# Swapping side chains on a minibinder for a Rieske protein

The surface covered by this binder is a patchwork of loops and strands on a Rieske domain-containing protein from Bacteroidota. It offers a proline and several leucines for hydrophobic contact, interspersed with polar and charged groups.

The target, possibly one domain of a larger protein: MGGIDTKNTSYLFIVFNVFNYPFMKFNHISIWTLLFLGVACGCKKNKTIYFPNVGFEQYVYLNNPSSFPLTSPGGHLLMEGGYRGLIIYRRTLNGNSADFGVYDRACPEHFDEDCSVLEISDDGLFAECPCHGEQYLLLDGSPSGNAELPLHPYPAILNGDVLYISN

The starting minibinder, 67 residues long: VPKINLSSKERRIVRRLRQEAIKGLATMLKLYRAVQNKKGKDAEALREAIQITIDTLQALIRILRDL

The predicted pose of the binder on its target:
């Protein structure tokens, strides 16, 4: 039962002298450099991975039969473009560019995974990620449920009956 | 820019209200689809009323997100 205090005191004293003696002998820059390197080595990242920036152009001809779903509010169209494809969503029928939301079909939280291609919910309101069931409201790309990041948007410009989408 | 100070109970009510507005939006979109090809002045008036309701629900959903 005895001896624990002596052992703990000796260990703590040795540790204290080892670290403090170099600090007092050398300037503070060396200590800060070692601490900085330790922090940098331990840094792990989700914030350092950015959504891929893929250049593309797409044209949607709203008078084509293939674009029929976009003639109704809440309609959507899936097509090629961007990183994992495009989701084109019809918000309203006001006849201007604000009628449309255009998003990358990649889940913004899992875009580097094979499961990351978004699927549209049966009610047409959400894009859903197969990876972990993340949901995104197509109205504005906002995250829902267990999602934290919004959908990746692209600009879209309506000229007559042609929607121009680019990056 | 939050201008409205909300309690934690009030924030839960706002979140529930937003969820109900999204359900209402789903219903209005379904209703629009059921009448989108109907002909006549009454069908046109109904589609216009549904579009106004959709616009209002969408604005509410966006405002409630930012509270």
């Amino acid at each position: 039962m005895g001896g624990i205090d002596t052992k703990n005191t000796s260990y703590l004293f040795i540790v204290f002298n080892v670290f403090n003696y170099p600090f007092m002998k050398f300037n503070h820059i060396s200590i800060w450099t070692l601490l900085f390197l330790g922090v940098a080595c331990g840094c792990k990242k989700n914030k350092t991975i950015y959504f891929p920036n893929v250049g593309f152009e797409q044209y949607v001809y709203l008078n084509n039969p293939s674009s029929f779903p976009l003639t109704s509010p809440g309609g959507h169209l899936l097509m090629e473009g961007g990183y994992r494809g495009l989701i084109i969503y019809r918000r309203t029928l006001n006849g201007n560019s604000a009628d449309f939301g255009v998003y990358d079909r990649a889940c913004p939280e899992h875009f580097d995974e094979d499961c990351s291609v978004l699927e549209i919910s049966d009610d047409g309101l959400f894009a859903e990620c197969p990876c972990h069931g993340e949901q995104y409201l197509l109205l504005d790309g906002s995250p829902s449920g267990n999602a934290e990041l919004p959908l990746h948007p692209y600009p879209a410009i309506l000229n007559g009956d042609v929607l121009y989408i680019s990056n | 820019v939050p201008k409205i100070n909300l309690s934690s109970k009030e924030r839960r009510i706002v979140r529930r209200l937003r969820q109900e507005a999204i359900k209402g939006l789903a219903t209005m979109l379904k209703l629009y689809r059921a009448v989108q090809n109907k002909k006549g002045k009454d069908a046109e008036a109904l589609r216009e009323a549904i579009q106004i309701t959709i616009d209002t629900l969408q604005a509410l959903i966006r405002i409630l997100r930012d509270l």

Two binder helices lay across this patch. The first ran from the target's L137 past L125 to P73 and S72, while the second met the target's L93, P73, L139 and D140.

A script chose the swaps, all on the binder, and each candidate was built from and compared with the best design so far. All structures and binding outcomes here were predicted by computer, not measured.

## Q58->D

The calculation favored Q58->D. On the second helix, glutamine had rested against the target's L139. Aspartate kept that contact and added the target's T92, while binder D55 gained a hydrogen bond to target N94. A negative charge may also suit a spot so near the target's R91. This candidate became the best design so far.

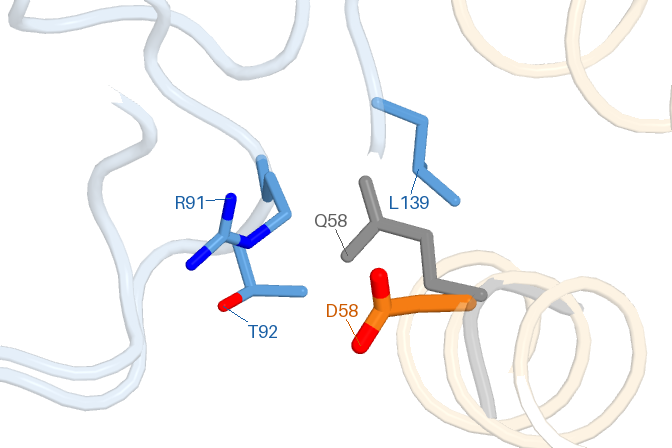
Q58->D near target R91, T92 and L139, with the old binder laid onto the new pose, the old side chain gray, the new one orange and target residues blue. In every panel, a dashed line is a polar contact in that particular model; some don't hold up in repeat predictions, and the text doesn't count them.

## I52->T

Computed binding held steady with I52->T. Neither side chain at this second-helix position consistently reached the target, which probably explains the indifference. The swap was not kept.

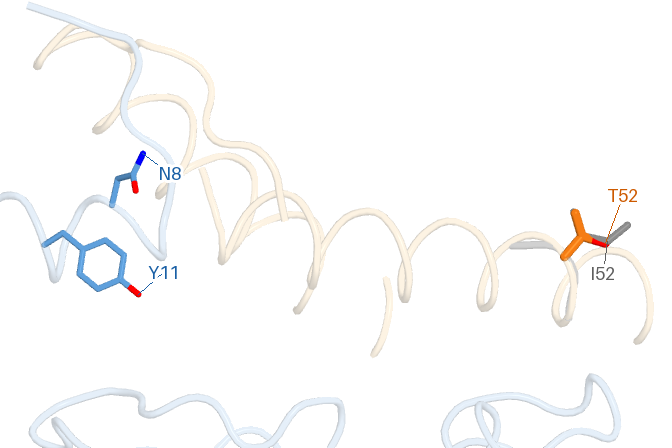
I52->T with target N8 and Y11.

## K3->I + L17->T + I54->N

K3->I + L17->T + I54->N was predicted to diminish binding sharply. Binder positions 3, in a loop, and 17, on the first helix, had no lasting target contact before or after. At 54, isoleucine had leaned on the target's P73, whereas asparagine hydrogen-bonded to the backbone of target R91 and touched L139. The binder moved, and its R18 lost a salt bridge to target D140. Losing hydrophobic cover on the proline is a plausible cause, though the swaps were not tested separately.

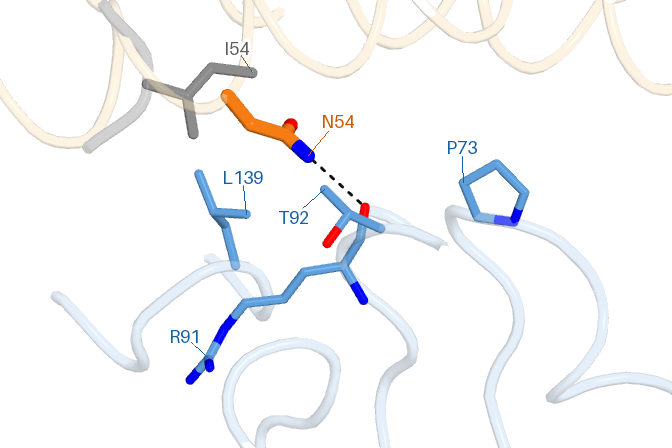
I54->N among target P73, R91, T92 and L139.

## A26->L + Y32->R + T56->K

The calculation strongly disfavored A26->L + Y32->R + T56->K, and could not place the binder reliably. Beforehand, Y32 on the first helix had covered the target's S72, P73 and L93, A26 had grazed target L125, and T56 had no regular partner. Trading a broad aromatic ring for a flexible, charged chain may have removed an anchor, but the other swaps could share the blame.

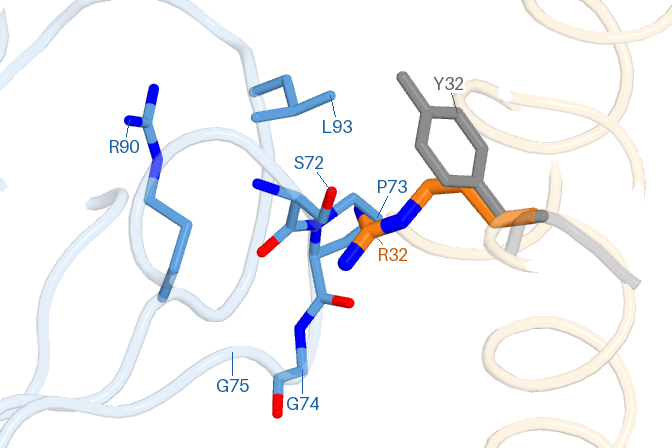
Y32->R near target S72, P73 and L93, with the variant laid onto the earlier design's pose.

## A26->G + D55->N + A59->T

Computed binding went up with A26->G + D55->N + A59->T. Glycine at 26 only brushed the target's L125, as alanine had, asparagine at 55 kept the hydrogen bond to target N94, and position 59 still had no consistent partner. The target's L139 gained a contact with binder L25 and lost one with binder R62.

These small differences do not clearly explain the gain. Removing a negative charge one helical turn from the binder's D58 may have helped, but no single swap can be credited. All three were carried forward in the new best design so far.

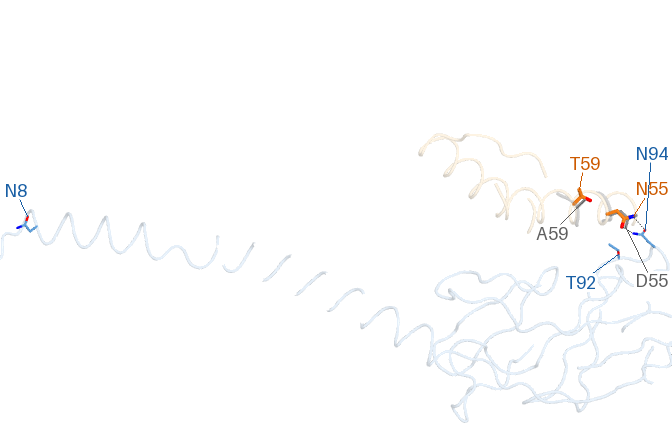
D55->N + A59->T with target N8, T92 and N94.

## I52->T

Tried on this new background, I52->T again left predicted binding about level. Position 52 stayed out of the interface with either side chain, and isoleucine was retained.

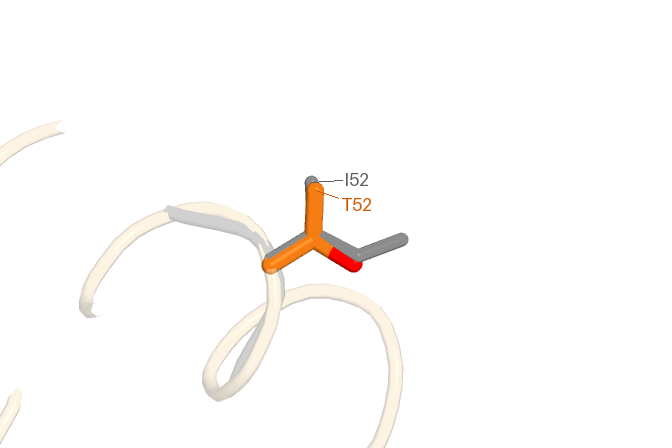
I52->T, with no target residue near enough to draw.

## N55->L

The N55->L candidate was expected to be a weaker binder. Asparagine's amide had hydrogen-bonded to the target's N94. Leucine is similar in size but its side chain cannot form that bond, and it only skimmed target T92 and N94. Binder L25 also lost touch with target L139. A polar contact seems to have been given up for little in return.

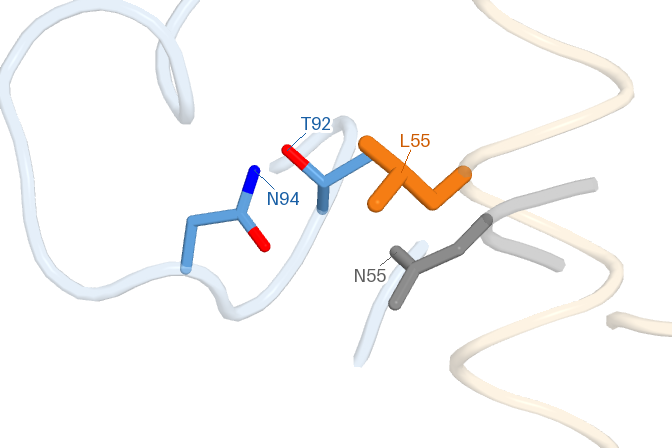
N55->L beside target T92 and N94.

## T56->A

T56->A made no appreciable difference to computed binding. Threonine at this second-helix position had not engaged the target, and neither did alanine, so there was apparently little to lose. The swap was left behind.

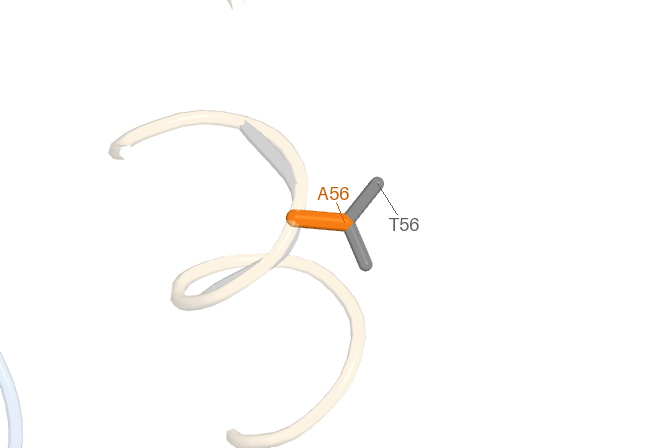
T56->A, with no target residue close enough to show.

## N55->E

With N55->E, computed binding went down. Glutamate still hydrogen-bonded to the target's N94 and even added contact with T92, so the contacts do not account for the drop. Taken with the leucine result, this suggests that the site prefers a short polar side chain, and that a hydrogen bond alone is not enough.

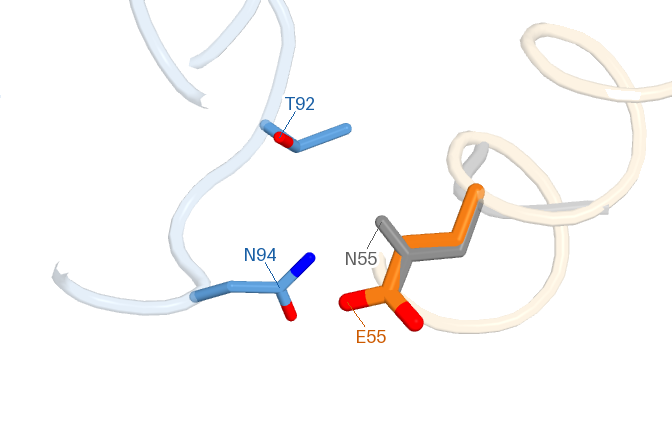
N55->E beside target T92 and N94.

## Q36->V

The calculation was indifferent to Q36->V. Glutamine, in the loop between the binder's helices, had hydrogen-bonded to the target's S72, which valine only grazed. That bond at the rim appears to be worth little, perhaps because water can take its place. Glutamine stayed.

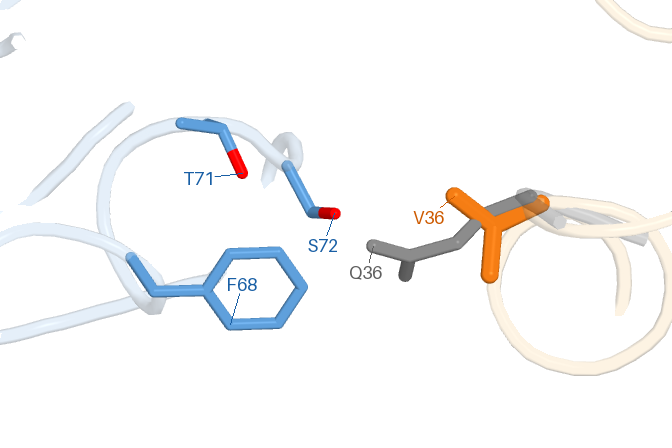
Q36->V near target F68, T71 and S72.

## I54->Y

I54->Y was predicted to diminish binding greatly. Isoleucine had fitted against the target's P73, but with tyrosine no dependable arrangement of the complex emerged. Since this swap came alone, it marks position 54 as sensitive. The large, rigid ring probably did not fit the space available.

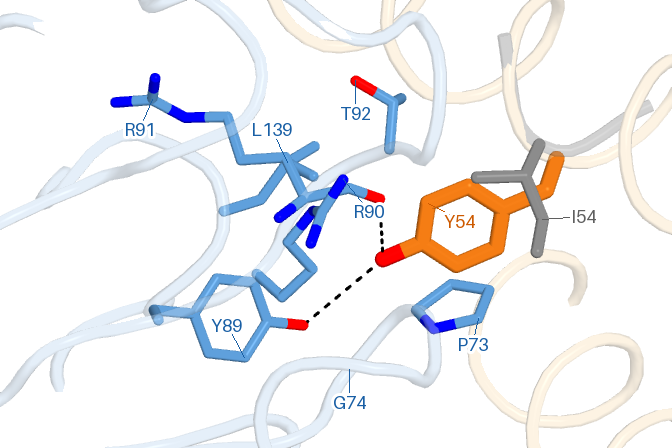
I54->Y amid target P73, Y89, R91, T92 and L139.

## I22->T + G26->L + D58->Y

Computed binding fell steeply with I22->T + G26->L + D58->Y. On the first helix, I22 had sat against the target's L137, which threonine scarcely reached, while the new leucine at 26 pressed on target L125 and L137. By this stage binder D58 formed a salt bridge with target R91. Tyrosine replaced that with a hydrogen bond and packing, giving up the charge pairing.

The binder settled differently, and its R18 lost a hydrogen bond to target S142. Added bulk, lost charge and a looser hydrophobic contact could each have contributed.

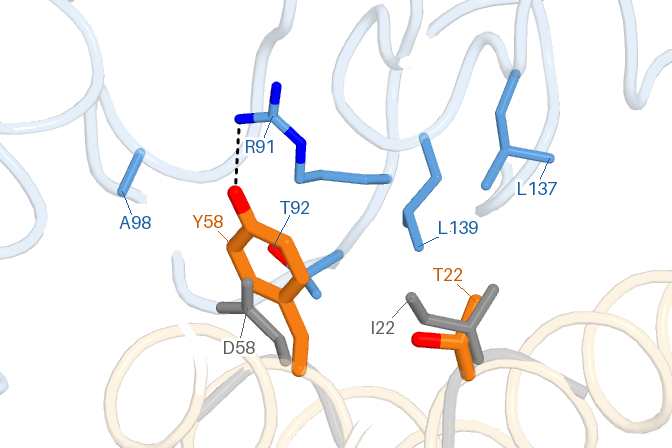
D58->Y + I22->T near target R91, T92, L137 and L139, with the old binder laid onto the new pose.

## L29->F + Q36->E + D58->E

L29->F + Q36->E + D58->E was expected to bind about as well as the best design so far. On the first helix, phenylalanine kept leucine's contacts with target P73 and G74 and extended to L125. Glutamate at 36 preserved the hydrogen bond to target S72, and glutamate at 58 held the salt bridge to target R91 while letting go of T92. Each newcomer largely did its predecessor's job, although gains and losses may have cancelled. None was adopted.

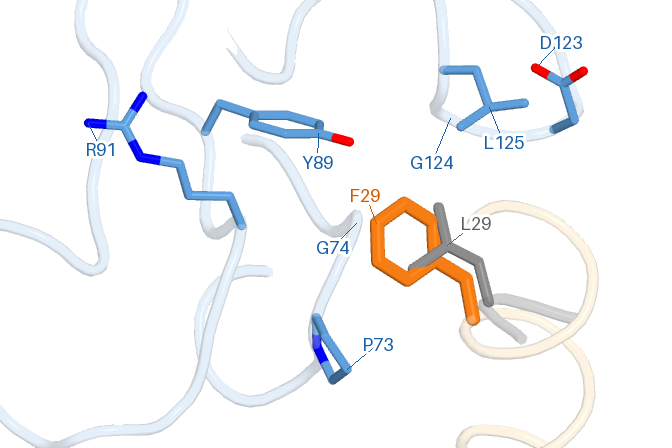
L29->F near target P73, G74, Y89 and L125.

## L29->E

Predicted binding was essentially unchanged by L29->E. Glutamate still lay against the target's P73 and G74, and added a hydrogen bond to Y89. Binder Q36 switched its hydrogen bond from target S72 to T71. The bond to tyrosine may have offset the cost of drawing a charge out of water. Leucine remained.

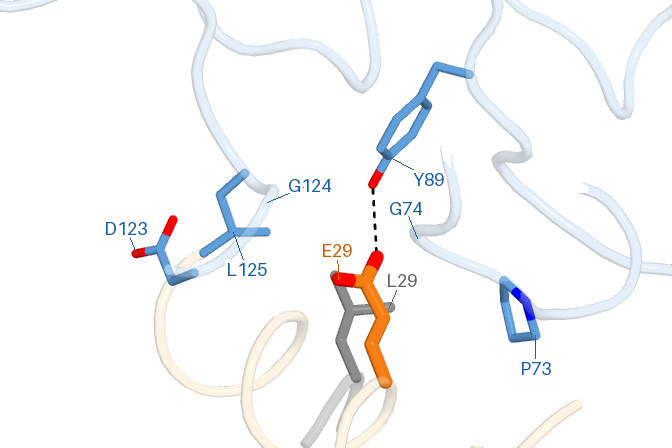
L29->E near target P73, G74 and Y89.

## L25->F + Q51->S + I54->Y

L25->F + Q51->S + I54->Y was disfavored by the calculation. Phenylalanine at 25 touched the target's L125 and L139, as leucine had, but the short serine at 51 lost glutamine's contact with target L93. Tyrosine at 54 found a place this time, against target P73 and T92. The penalty was milder than for I54->Y alone, so the accompanying swaps may have helped accommodate the ring.

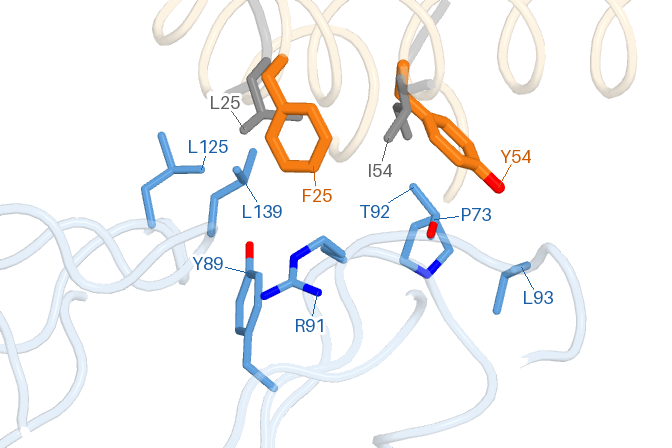
L25->F + I54->Y with target P73, T92, L125 and L139.

## R18->K + L29->D + I54->L

A weaker binder was expected from R18->K + L29->D + I54->L. Arginine on the first helix had made a salt bridge to the target's D140 and a hydrogen bond to S142. Lysine, equally charged but lacking the broad guanidinium group, kept neither. Aspartate at 29 retained target P73 but lost G74, and leucine at 54 still met P73. The arginine's lost bonds are a likely contributor, though no candidate isolated them.

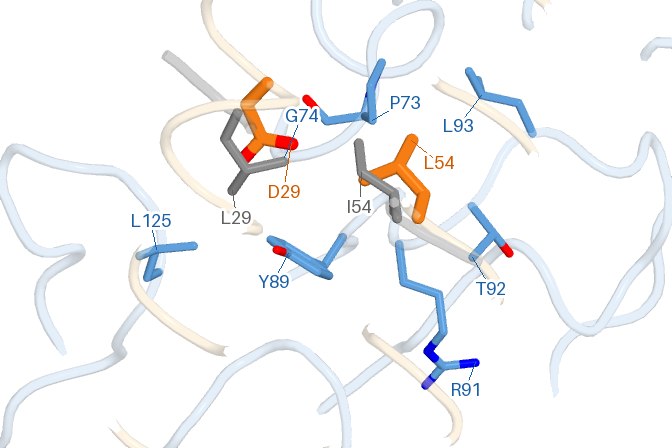
L29->D + I54->L near target P73, G74 and Y89.

## I22->A + Y32->N + N55->L

Computed binding dropped a long way with I22->A + Y32->N + N55->L, and the binder's placement became uncertain. Gone were the isoleucine that met target L137, the ring that covered target S72, P73 and L93, and the amide bonded to target N94. N55->L alone had been less damaging, which suggests that shrinking position 22, position 32 or both added to the loss.

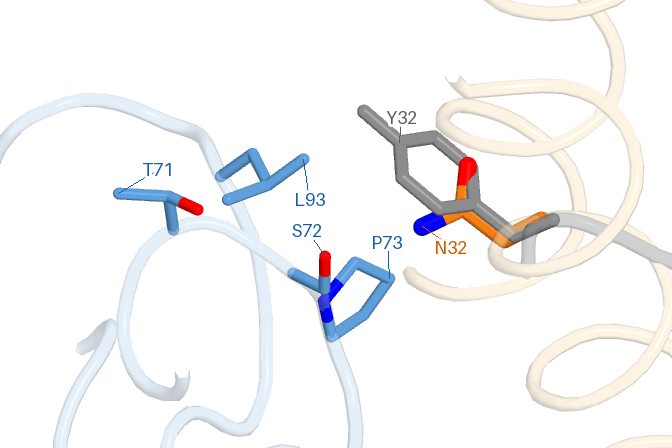
Y32->N near target S72, P73 and L93, with the variant laid onto the earlier design's pose.

## Q36->E

On its own, Q36->E was neither favored nor disfavored by the calculation. Glutamate hydrogen-bonded to the target's S72 just as glutamine had, and the loop seemed to tolerate the charge. The swap was not taken up.

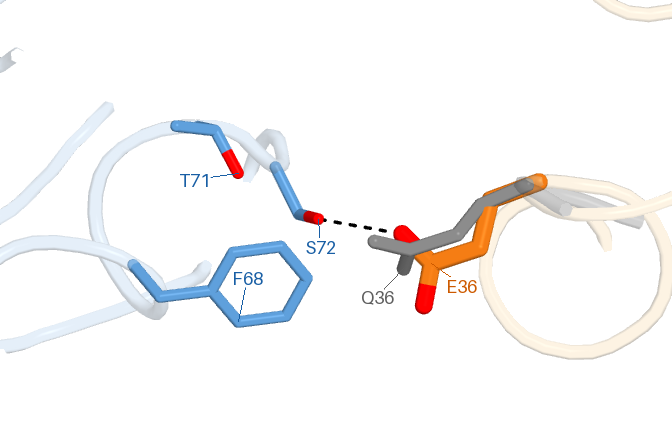
Q36->E near target F68, T71 and S72.

## The final design

The best design overall carried A26->G + D55->N + Q58->D + A59->T, and was expected to be a much stronger binder than the start, with a confidently predicted interface.

Its sequence: VPKINLSSKERRIVRRLRQEAIKGLGTMLKLYRAVQNKKGKDAEALREAIQITINTLDTLIRILRDL

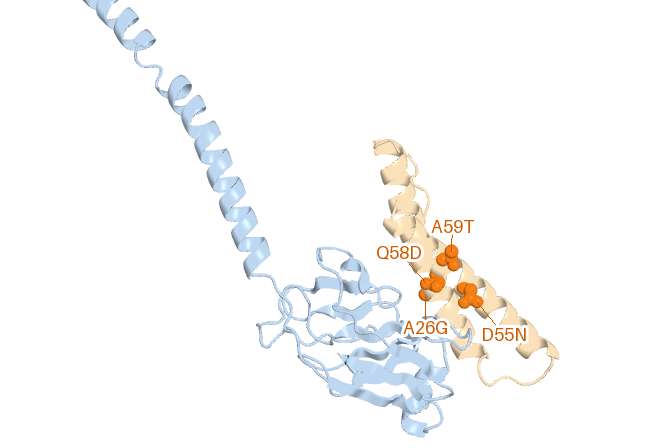
The whole final complex, with the target pale blue, the binder pale orange and side chains that differ from the start as orange spheres.

## What this target wants

The predictions favored a hydrophobic center flanked by matched polar groups. In that center, binder I22, L25 and I61 covered the target's L137, L125 and L139, while binder L29, Y32 and I54 surrounded target P73. Isoleucine fared best at 54. The case for an aromatic ring at 32 and a sizeable hydrophobe at 22 rested on combined swaps, so it is less certain.

Among the binder's polar positions, the calculation favored an acid at 58, facing target R91, and a short polar side chain such as asparagine at 55, facing target N94. Binder R18 and R65 paired with target D140, and arginine at 18 looked worth preserving. Binder positions 29, 36, 52 and 56 tolerated the single swaps tried there.

The predictions argued against tyrosine at 54 and against leucine or glutamate at 55. More tentatively, they also argued against asparagine at 54, leucine at 26, and giving up the ring at 32 or the negative charge at 58.